Side-chain swaps in a minibinder against a DUF559 protein

The target was a DUF559 domain-containing protein from Intrasporangiaceae, possibly one domain of it: MLLAHPTWIASHHAALAVQDLPLFGVDLSVVDVAAAVRGCRIRQGLHMHVAAPGHLDQADRGSVRAVPVAAACVLTATRSGLEAGVVAMDAALRRHLTTREQLTEALALPGARFGVGLARGAIELADPQAESPGESRTRLLLSGAGFEVRSQVTITDDGGDIGRVDFLVGGRVVVEFDGLVKYDGANGKMELAREKVREDRLRSAGYAVVRLTWADLNHPDRVIAKVRRGLAAAA

The starting design was a 78-residue minibinder: MSLDALMAAIQAQLFLQYPDISADEAAQKVVDAMVADGETPEKARRLVRRVRRRNRRRGGSDEDYRQGLHRALTRYFR

The two are predicted to dock like this:
């Protein structure tokens, strides 16, 4: 992507984007780059950083000119917060683009110092089982509220596997993030029918089922109340 | 590639990877980035439409479309 001009490489959330990693909670008006410069701002919306030792050399060996993925994740967490960091780290770990060791090593970057606590927290909370930003956000919300949360749990009944659920809370409440994208493809009608059958089987097996949308995640108290009602009902 | 084209390319990638931005809005940013690089609007729109048609033939979601646009943009600026 940025390979046509070797003087600059993408950094922070720009490095995530050019490497096809998900974003959330970042400032879309800001482009961060790293270069062999003293870090002067060239224009509004462009943040130029002094490249860390070896980052320019390492980028020349890749297909995308960006800081290493671990650096991109950590720097994004320091700039844009815990949620932004976890969304990126979940995806990066799931895709084997980085490791927890590499993420931890990136905490030592000079550019990370004024947010290292956020980045460290994101590393601790990162979980490669999350398959989308919505799942990452849901997990953070539920875990932050103190619920016992298991991810990607296969539920069975007398008839065999019902299916894999996003989250099982307290062993009794199935919580699923139902992004609108899931039903907007050409296969959406068939997928909706399968989800209804699966949901009915889960309820018949004694589970409460809570389905969440993007809008729900902006109202944590409502989500927590739904889950608590589910826990009470399944008791 | 000029600095303006570089910034526009990165901006397009930001929009492609942000889940609350519609796929069509992100696609427009891809067109804008190619135009900033000196490409004609007609040719830029043709690329975006080709990715959309290919995605629809496969039964792909909007997320699949975004990934196709990401690959196309990366290839264009290679």
């Amino acid at each position: 992507m940025l390979l046509a001009h070797p003087t600059w490489i993408a950094s922070h959330h720009a490095a995530l984007a050019v490497q096809d990693l998900p974003l959330f909670g970042v400032d879309l008006s800001v482009v961060d780059v790293a270069a062999a410069v003293r870090g002067c701002r060239i224009r509004q919306g462009l943040h130029m950083h002094v490249a860390a030792p070896g980052h320019l050399d390492q980028a020349d060996r890749g297909s995308v000119r960006a800081v290493p993925v671990a650096a991109a994740c950590v720097l994004t967490a320091t700039r844009s917060g815990l949620e932004a960091g976890v969304v990126a780290m979940d995806a990066a770990l799931r895709r084997h683009l980085t490791t927890r060791e590499q993420l931890t090593e990136a905490l030592a970057l000079p550019g990370a110092r004024f947010g290292v606590g956020l980045a460290r927290g994101a590393i601790e909370l990162a979980d490669p089982q999350a398959e989308s930003p919505g799942e990452s956000r849901t997990r953070l919300l539920l875990s932050g509220a103190g619920f016992e949360v298991r991810s990607q749990v296969t539920i069975t009944d007398d008839g065999g596997d019902i299916g894999r659920v996003d989250f099982l809370v307290g062993g009794r409440v199935v919580v699923e993030f139902d992004g609108l994208v899931k039903y907007d493809g050409a296969n959406g009608k068939m997928e909706l029918a399968r989800e209804k059958v699966r949901e009915d089987r889960l309820r018949s097996a004694g589970y409460a089922v809570v389905r969440l949308t993007w809008a729900d995640l902006n109202h944590p108290d409502r989500v927590i109340a739904k889950v608590r009602r589910g826990l009470a009902a399944a008791a | 590639m000029s600095l303006d084209a570089l910034m526009a390319a990165i901006q397009a990638q930001l929009f492609l990877q942000y889940p609350d931005i519609s796929a069509d809005e992100a696609a427009q940013k891809v067109v804008d980035a190619m135009v900033a690089d000196g490409e004609t609007p007609e040719k830029a729109r043709r690329l975006v439409r080709r990715v959309r048609r290919r995605n629809r033939r496969r039964g792909g979601s909007d997320e699949d479309y975004r990934q196709g646009l990401h690959r196309a943009l990366t290839r264009y600026f290679r």

The target's site was largely nonpolar. It included a helical stretch bearing Ala14, Ala17 and Val18, a loop running through Asp20, Leu23 and Leu28, and nearby Trp8, Val31, Leu46, Val64 and Trp214. The binder faced it with its first helix, the following loop and part of its fourth helix. The structures and the effect of every swap were computed rather than measured. Each step below changed the binder and was compared with the current lead, initially the starting design.

After the swap of tyrosine 18 to glutamine, predicted binding fell sharply. In the binder's loop, Tyr18 had rested against the target's Leu23, Phe24, Val26 and Leu28 and hydrogen-bonded to its Gly25 backbone. The variant could not be placed reliably, probably because a smaller, polar amide covered this greasy patch poorly.

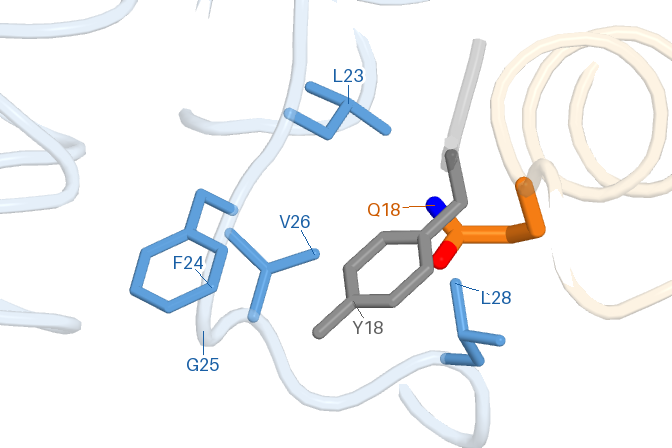
Tyrosine 18 to glutamine beside target Leu23, Phe24, Gly25, Val26 and Leu28, with the old side chain gray, the new one orange and the target's residues blue. Dashes in these pictures mark polar contacts in a single prediction; the text goes by what most predictions agree on, which may be fewer bonds.

As far as predicted binding went, glutamine 11 to isoleucine was detrimental. From the first helix, Gln11 had hydrogen-bonded to the backbone of target Leu28. Isoleucine could not make that bond, and its branching next to the backbone may have fitted poorly, but no dependable complex emerged to settle the cause.

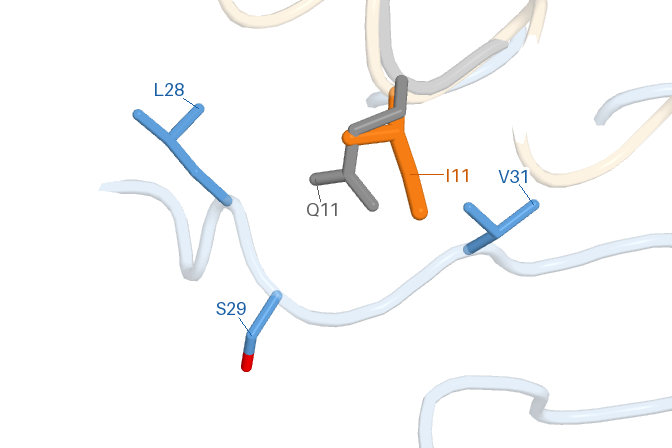
Glutamine 11 to isoleucine near target Leu28, Ser29 and Val31.

With phenylalanine 15 to asparagine, glycine 60 to alanine and glutamate 63 to asparagine, modelled binding came out much weaker, and the binder's position became uncertain. Only Phe15 had made a steady contact, against target Leu28. Losing that nonpolar cover was a plausible cause, though the other swaps could have disturbed the fold.

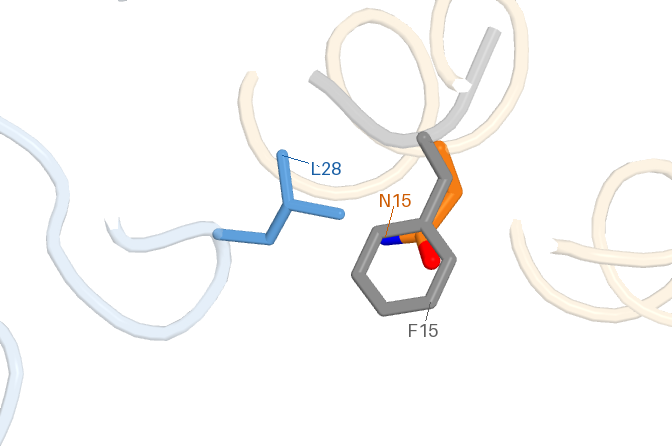
Phenylalanine 15 to asparagine beside target Leu28.

The predicted outcome of leucine 3 to aspartate, glutamine 11 to histidine and aspartate 62 to glutamate was no real change. Binder position 3 traded packing on target Leu46 for a hydrogen bond to target His5, and the new His11 kept the bond to the target's Leu28 backbone. Position 62, formerly near the like charge of target Asp184, now grazed target Lys182. The swaps were not kept.

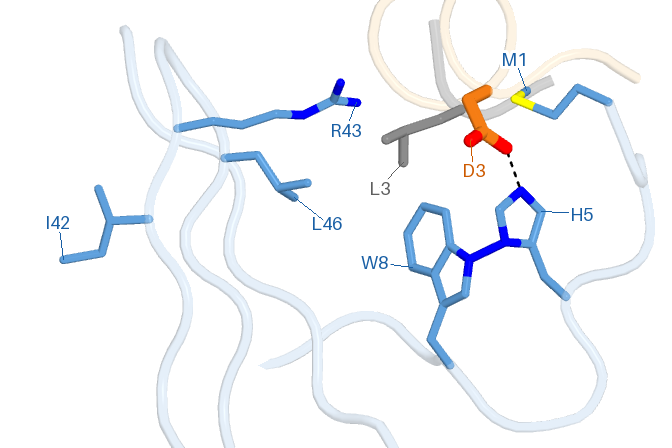
Leucine 3 to aspartate among target residues including His5, Trp8 and Leu46.

For leucine 3 to methionine, glutamine 13 to asparagine and leucine 14 to tyrosine, the computed result was a large loss, with no trustworthy placement. Binder Leu14 had nestled among the target's His13, Ala17, Leu23 and Leu28, while Gln13 had lain on its Ala17 and Val18. Tyrosine may have been too bulky, or asparagine too short; this step could not separate the three swaps.

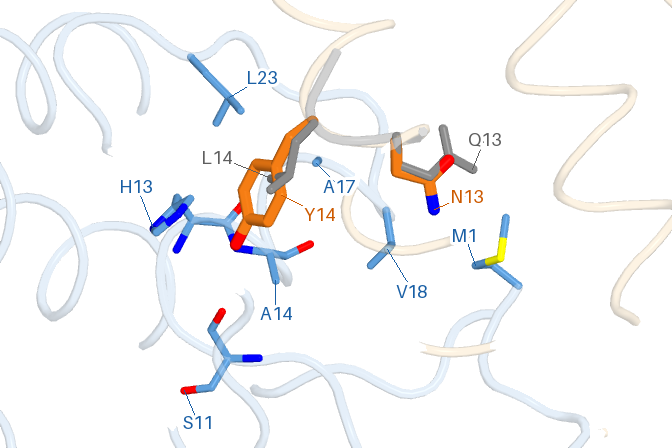
Leucine 14 to tyrosine and glutamine 13 to asparagine, laid onto the earlier pose, near target His13, Ala17, Val18 and Leu23.

Binding after glutamine 17 to asparagine was predicted to be reduced. At the end of the first helix, Gln17 had touched the target's Ala17, Asp20, Leu21 and Leu23, hydrogen-bonding to that aspartate and pairing backbones with Leu23. The variant found no reliable position. Asparagine offered the same amide on an arm one carbon shorter, which suggested that reach mattered.

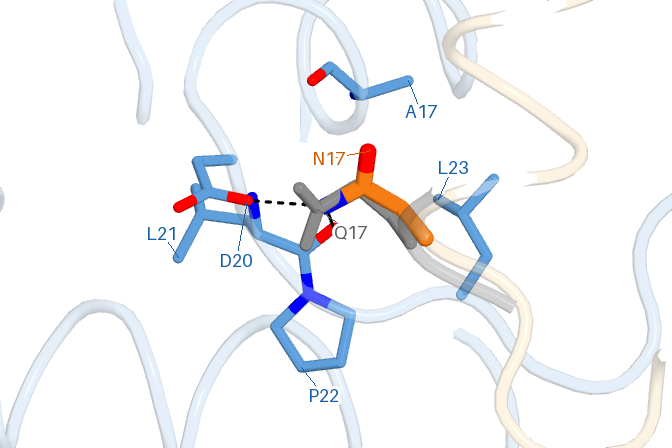
Glutamine 17 to asparagine beside target Ala17, Asp20, Leu21 and Leu23.

In the predictions, isoleucine 10 to valine, tyrosine 18 to proline and threonine 74 to isoleucine were highly detrimental, leaving no credible complex. Binder Ile10 had sat against target Ala14 and Val31, whereas Thr74 had no steady contact. Valine shortened the first of these, and proline removed the Tyr18 ring and constrained the loop. Given the first step, position 18 was the likeliest culprit.

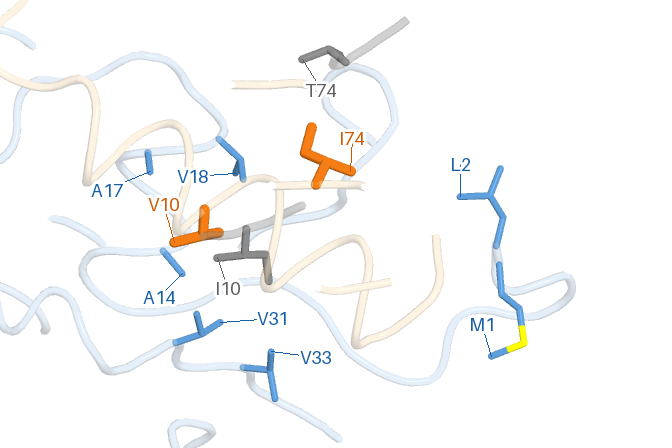
Isoleucine 10 to valine and threonine 74 to isoleucine near target Ala14, Ala17, Val18 and Val31.

With alanine 9 to tyrosine, aspartate 62 to valine and phenylalanine 77 to tyrosine, predicted binding came out much stronger, and this became the current lead. Binder positions 9 and 77 had lacked steady contacts; now Tyr9 leaned on target Val64 and Tyr77 brushed target Ser63. Val62 only skimmed target Val181, but it removed a negative charge near target Asp184. Added packing and relieved repulsion could both have helped, and no swap was isolated.

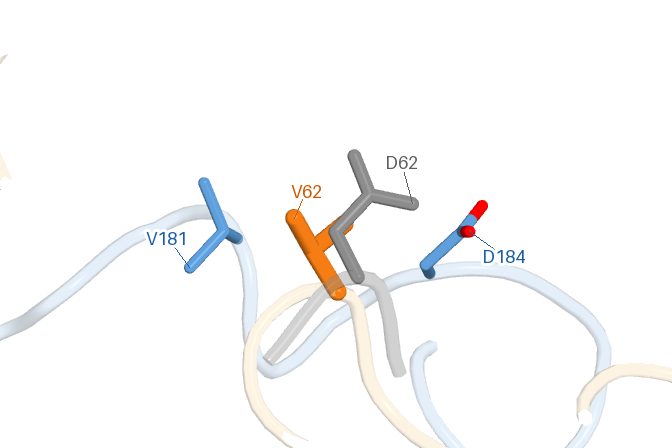
Aspartate 62 to valine near target Val181 and Asp184.

The modelled outcome of leucine 6 to tyrosine was a gain, and the swap was carried forward. Early in the first helix, Leu6 had touched target Trp8 and Val64. Tyrosine kept the tryptophan contact and reached the target's Ala4 and Val33 in place of Val64, while the binder's first residues met the start of the target chain. The larger ring probably filled this nonpolar surface better.

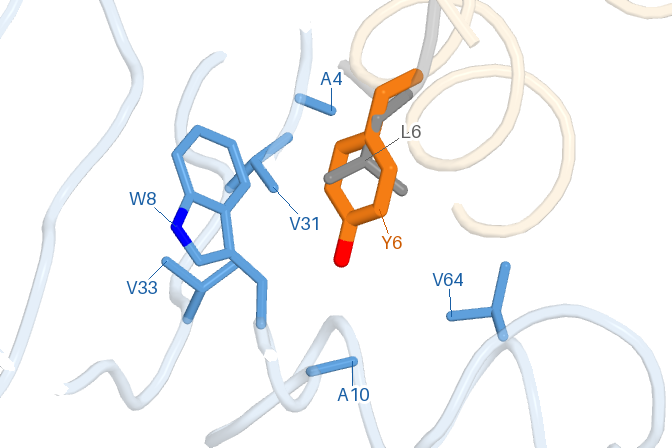
Leucine 6 to tyrosine among target Ala4, Trp8, Ala10, Val33 and Val64.

For tyrosine 9 to alanine, glutamine 13 to phenylalanine and tyrosine 77 to methionine, the predicted result was a gain, and all three entered the current lead. Binder position 9 let go of target Val64, but Phe13 reached it while retaining target Ala17 and Val18. Met77 also settled on that valine, giving up a backbone hydrogen bond to target Ser63. Nonpolar cover from two sides plausibly explained the gain, which came despite the loss of the new contacts between the chain ends.

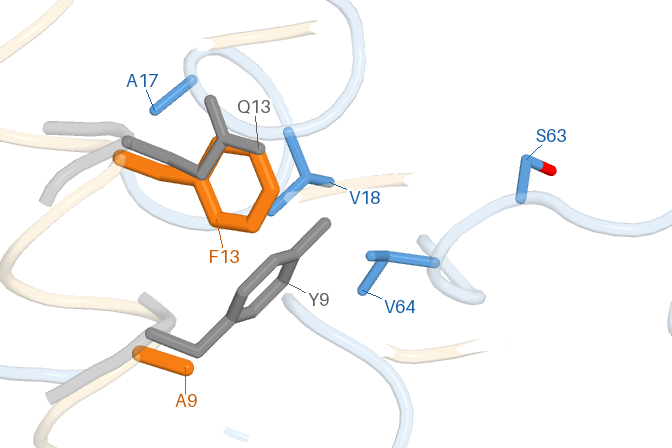
Glutamine 13 to phenylalanine and tyrosine 9 to alanine near target Ala17, Val18, Ser63 and Val64.

After tyrosine 6 to valine, methionine 7 to leucine and histidine 70 to arginine, computed binding dropped steeply. Binder Tyr6 had by then also hydrogen-bonded to the target's Ala10 backbone; valine lost that bond and the contact with target Val33. Leu7 kept target Val31 and Leu46 but missed Gly45. In the fourth helix, Arg70 gained a salt bridge to target Asp20 but no longer packed on target Val18. Lost packing may have outweighed the charge pair.

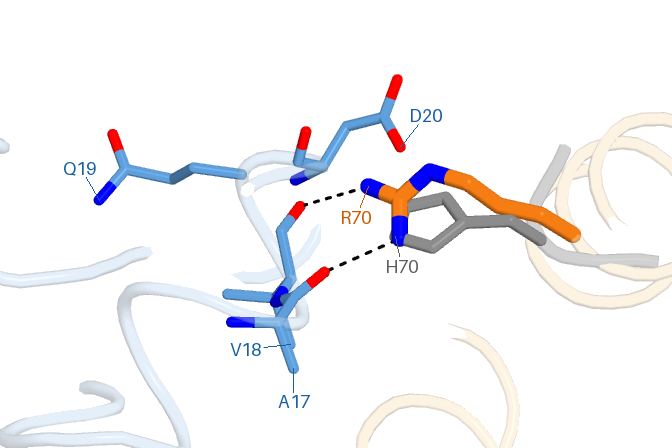
Histidine 70 to arginine beside target Ala17, Val18 and Asp20.

As far as modelled binding went, glutamine 11 to phenylalanine, tyrosine 18 to methionine and aspartate 20 to methionine were neutral, and were not adopted. Binder Phe11 exchanged its hydrogen bond for packing on target Ser29 and Val31, so that bond was apparently replaceable. Met18 held only target Leu23 and Leu28, and Met20 stayed against target Trp214 without a hydrogen bond. Gains and losses may have cancelled.

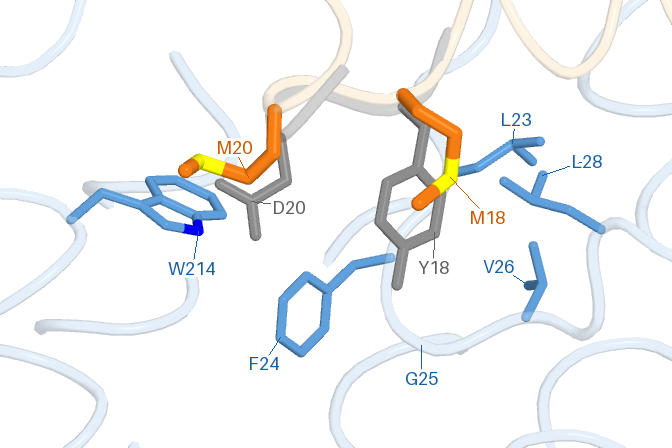
Tyrosine 18 to methionine and aspartate 20 to methionine near target Leu23, Phe24, Leu28 and Trp214.

With tyrosine 6 to leucine, methionine 7 to phenylalanine and leucine 14 to glutamine, predicted binding came out weaker than for the current lead. The binder took a different pose, with Leu6 and Phe7 against target Leu125 and Gln14 hydrogen-bonded to target Glu83. Altering three packing residues together, and making one polar, probably spoiled the original fit.

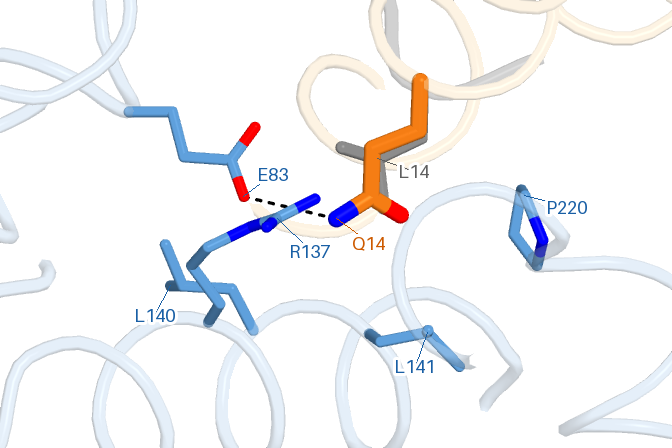
Leucine 14 to glutamine, with the old binder laid onto the new pose, near target Glu83, Arg137 and Leu141.

The computed outcome of isoleucine 10 to leucine was little change. The binder's leucine kept target Val31 and touched target Ala10 instead of Ala14. Either nonpolar shape seemed to serve, and isoleucine stayed.

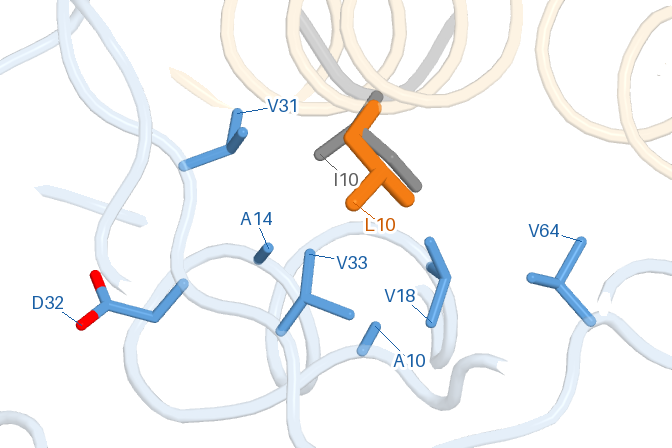
Isoleucine 10 to leucine among target Ala10, Ala14 and Val31.

For serine 61 to aspartate, the predicted result was a wash. Neither side chain at this binder loop position held a steady target contact. A hydrogen bond from binder Gln67 to target Asp20 disappeared without evident cost, and serine was retained.

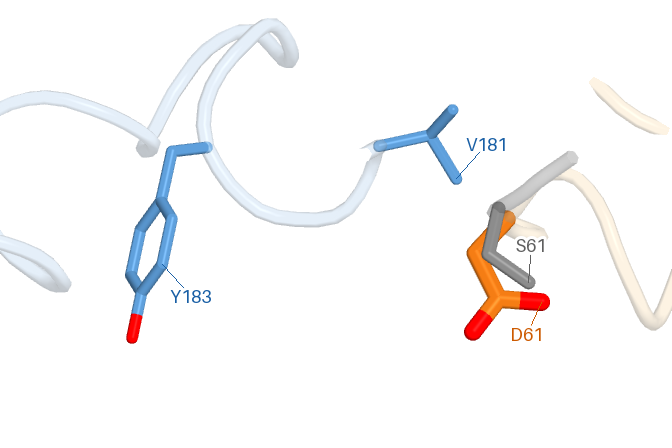
Serine 61 to aspartate near target Val181 and Tyr183.

Binding after tyrosine 6 to isoleucine, tyrosine 18 to methionine and histidine 70 to arginine was predicted to be greatly reduced. Binder Ile6 touched only target Trp8, and Met18 lost the target's Phe24, Gly25 and Val26. Arg70 again gained the salt bridge to target Asp20 while leaving Val18. Both large losses containing Arg70 also replaced Tyr6, so the blame could not be divided.

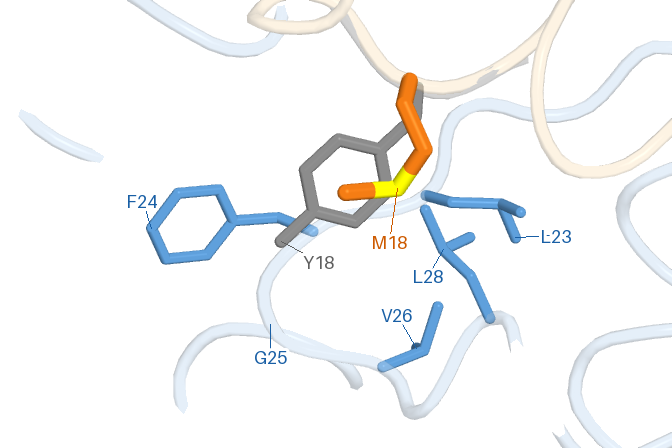
Tyrosine 18 to methionine beside target Leu23, Phe24, Gly25, Val26 and Leu28.

In the predictions, arginine 78 to histidine was neutral. Both versions of the binder's last residue lay against target Gly62, suggesting that a full positive charge was not needed there. Arginine remained.

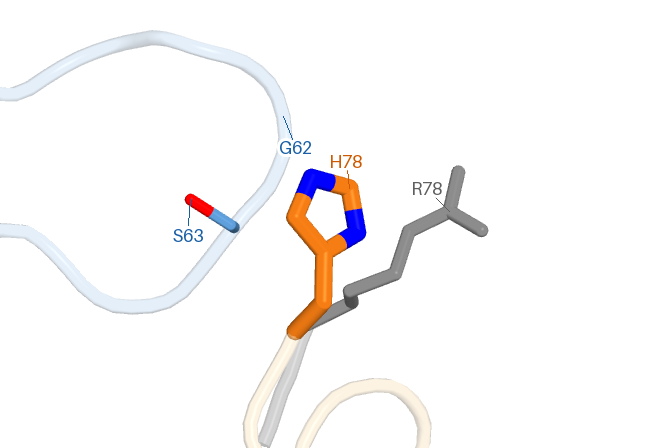
Arginine 78 to histidine near target Gly62 and Ser63.

With leucine 3 to isoleucine, methionine 7 to proline and leucine 14 to phenylalanine, modelled binding came out far weaker, without a dependable pose. Binder Leu3 had touched target Trp8, and Met7 the target's Val31, Gly45 and Leu46. Proline may have broken the first helix, and phenylalanine may have crowded the space between target His13, Leu23 and Leu28.

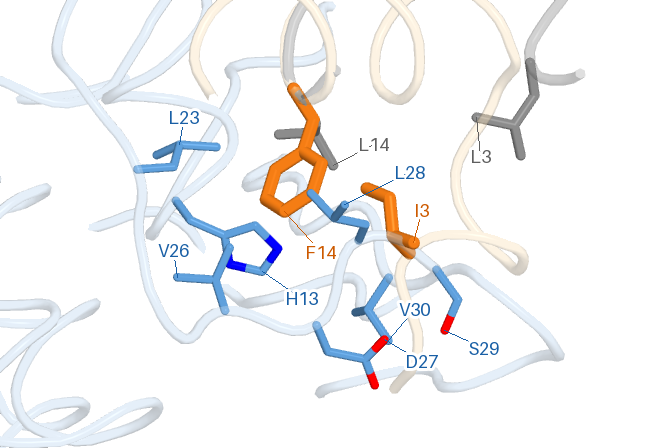
Leucine 14 to phenylalanine and leucine 3 to isoleucine, laid onto the earlier pose, near target His13, Leu23 and Leu28.

The best design carried Tyr6, Phe13, Val62 and Met77, and was predicted to bind far better than the start, with a confidently modelled interface: MSLDAYMAAIQAFLFLQYPDISADEAAQKVVDAMVADGETPEKARRLVRRVRRRNRRRGGSVEDYRQGLHRALTRYMR

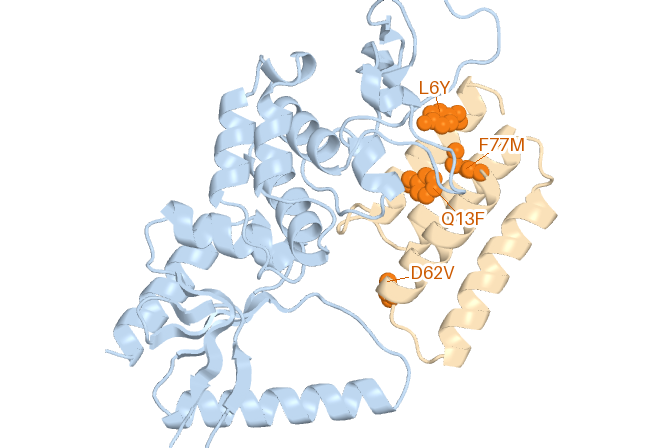
The final complex, with the target pale blue, the binder pale orange and side chains that differ from the start as orange spheres.

Overall, the predictions favored an unbroken, largely nonpolar first helix on the binder. They favored tyrosine at binder position 6 against target Trp8 and Val33, isoleucine or leucine at 10, and glutamine's full reach at 17 toward target Asp20. Position 18 appeared to need nonpolar bulk over target Leu23 and Leu28, with tyrosine covering the most. Binder Phe13 and Met77 around target Val64, and an uncharged residue at 62, were favored as parts of combined swaps.

Binder Met7, Leu14, Phe15 and His70 looked worth keeping, although each was changed only alongside other residues. The predictions argued against glutamine at 18, isoleucine at 11 and asparagine at 17, and more tentatively against proline at 7 or 18, aromatic or polar residues at 14, and trading close packing for a salt bridge.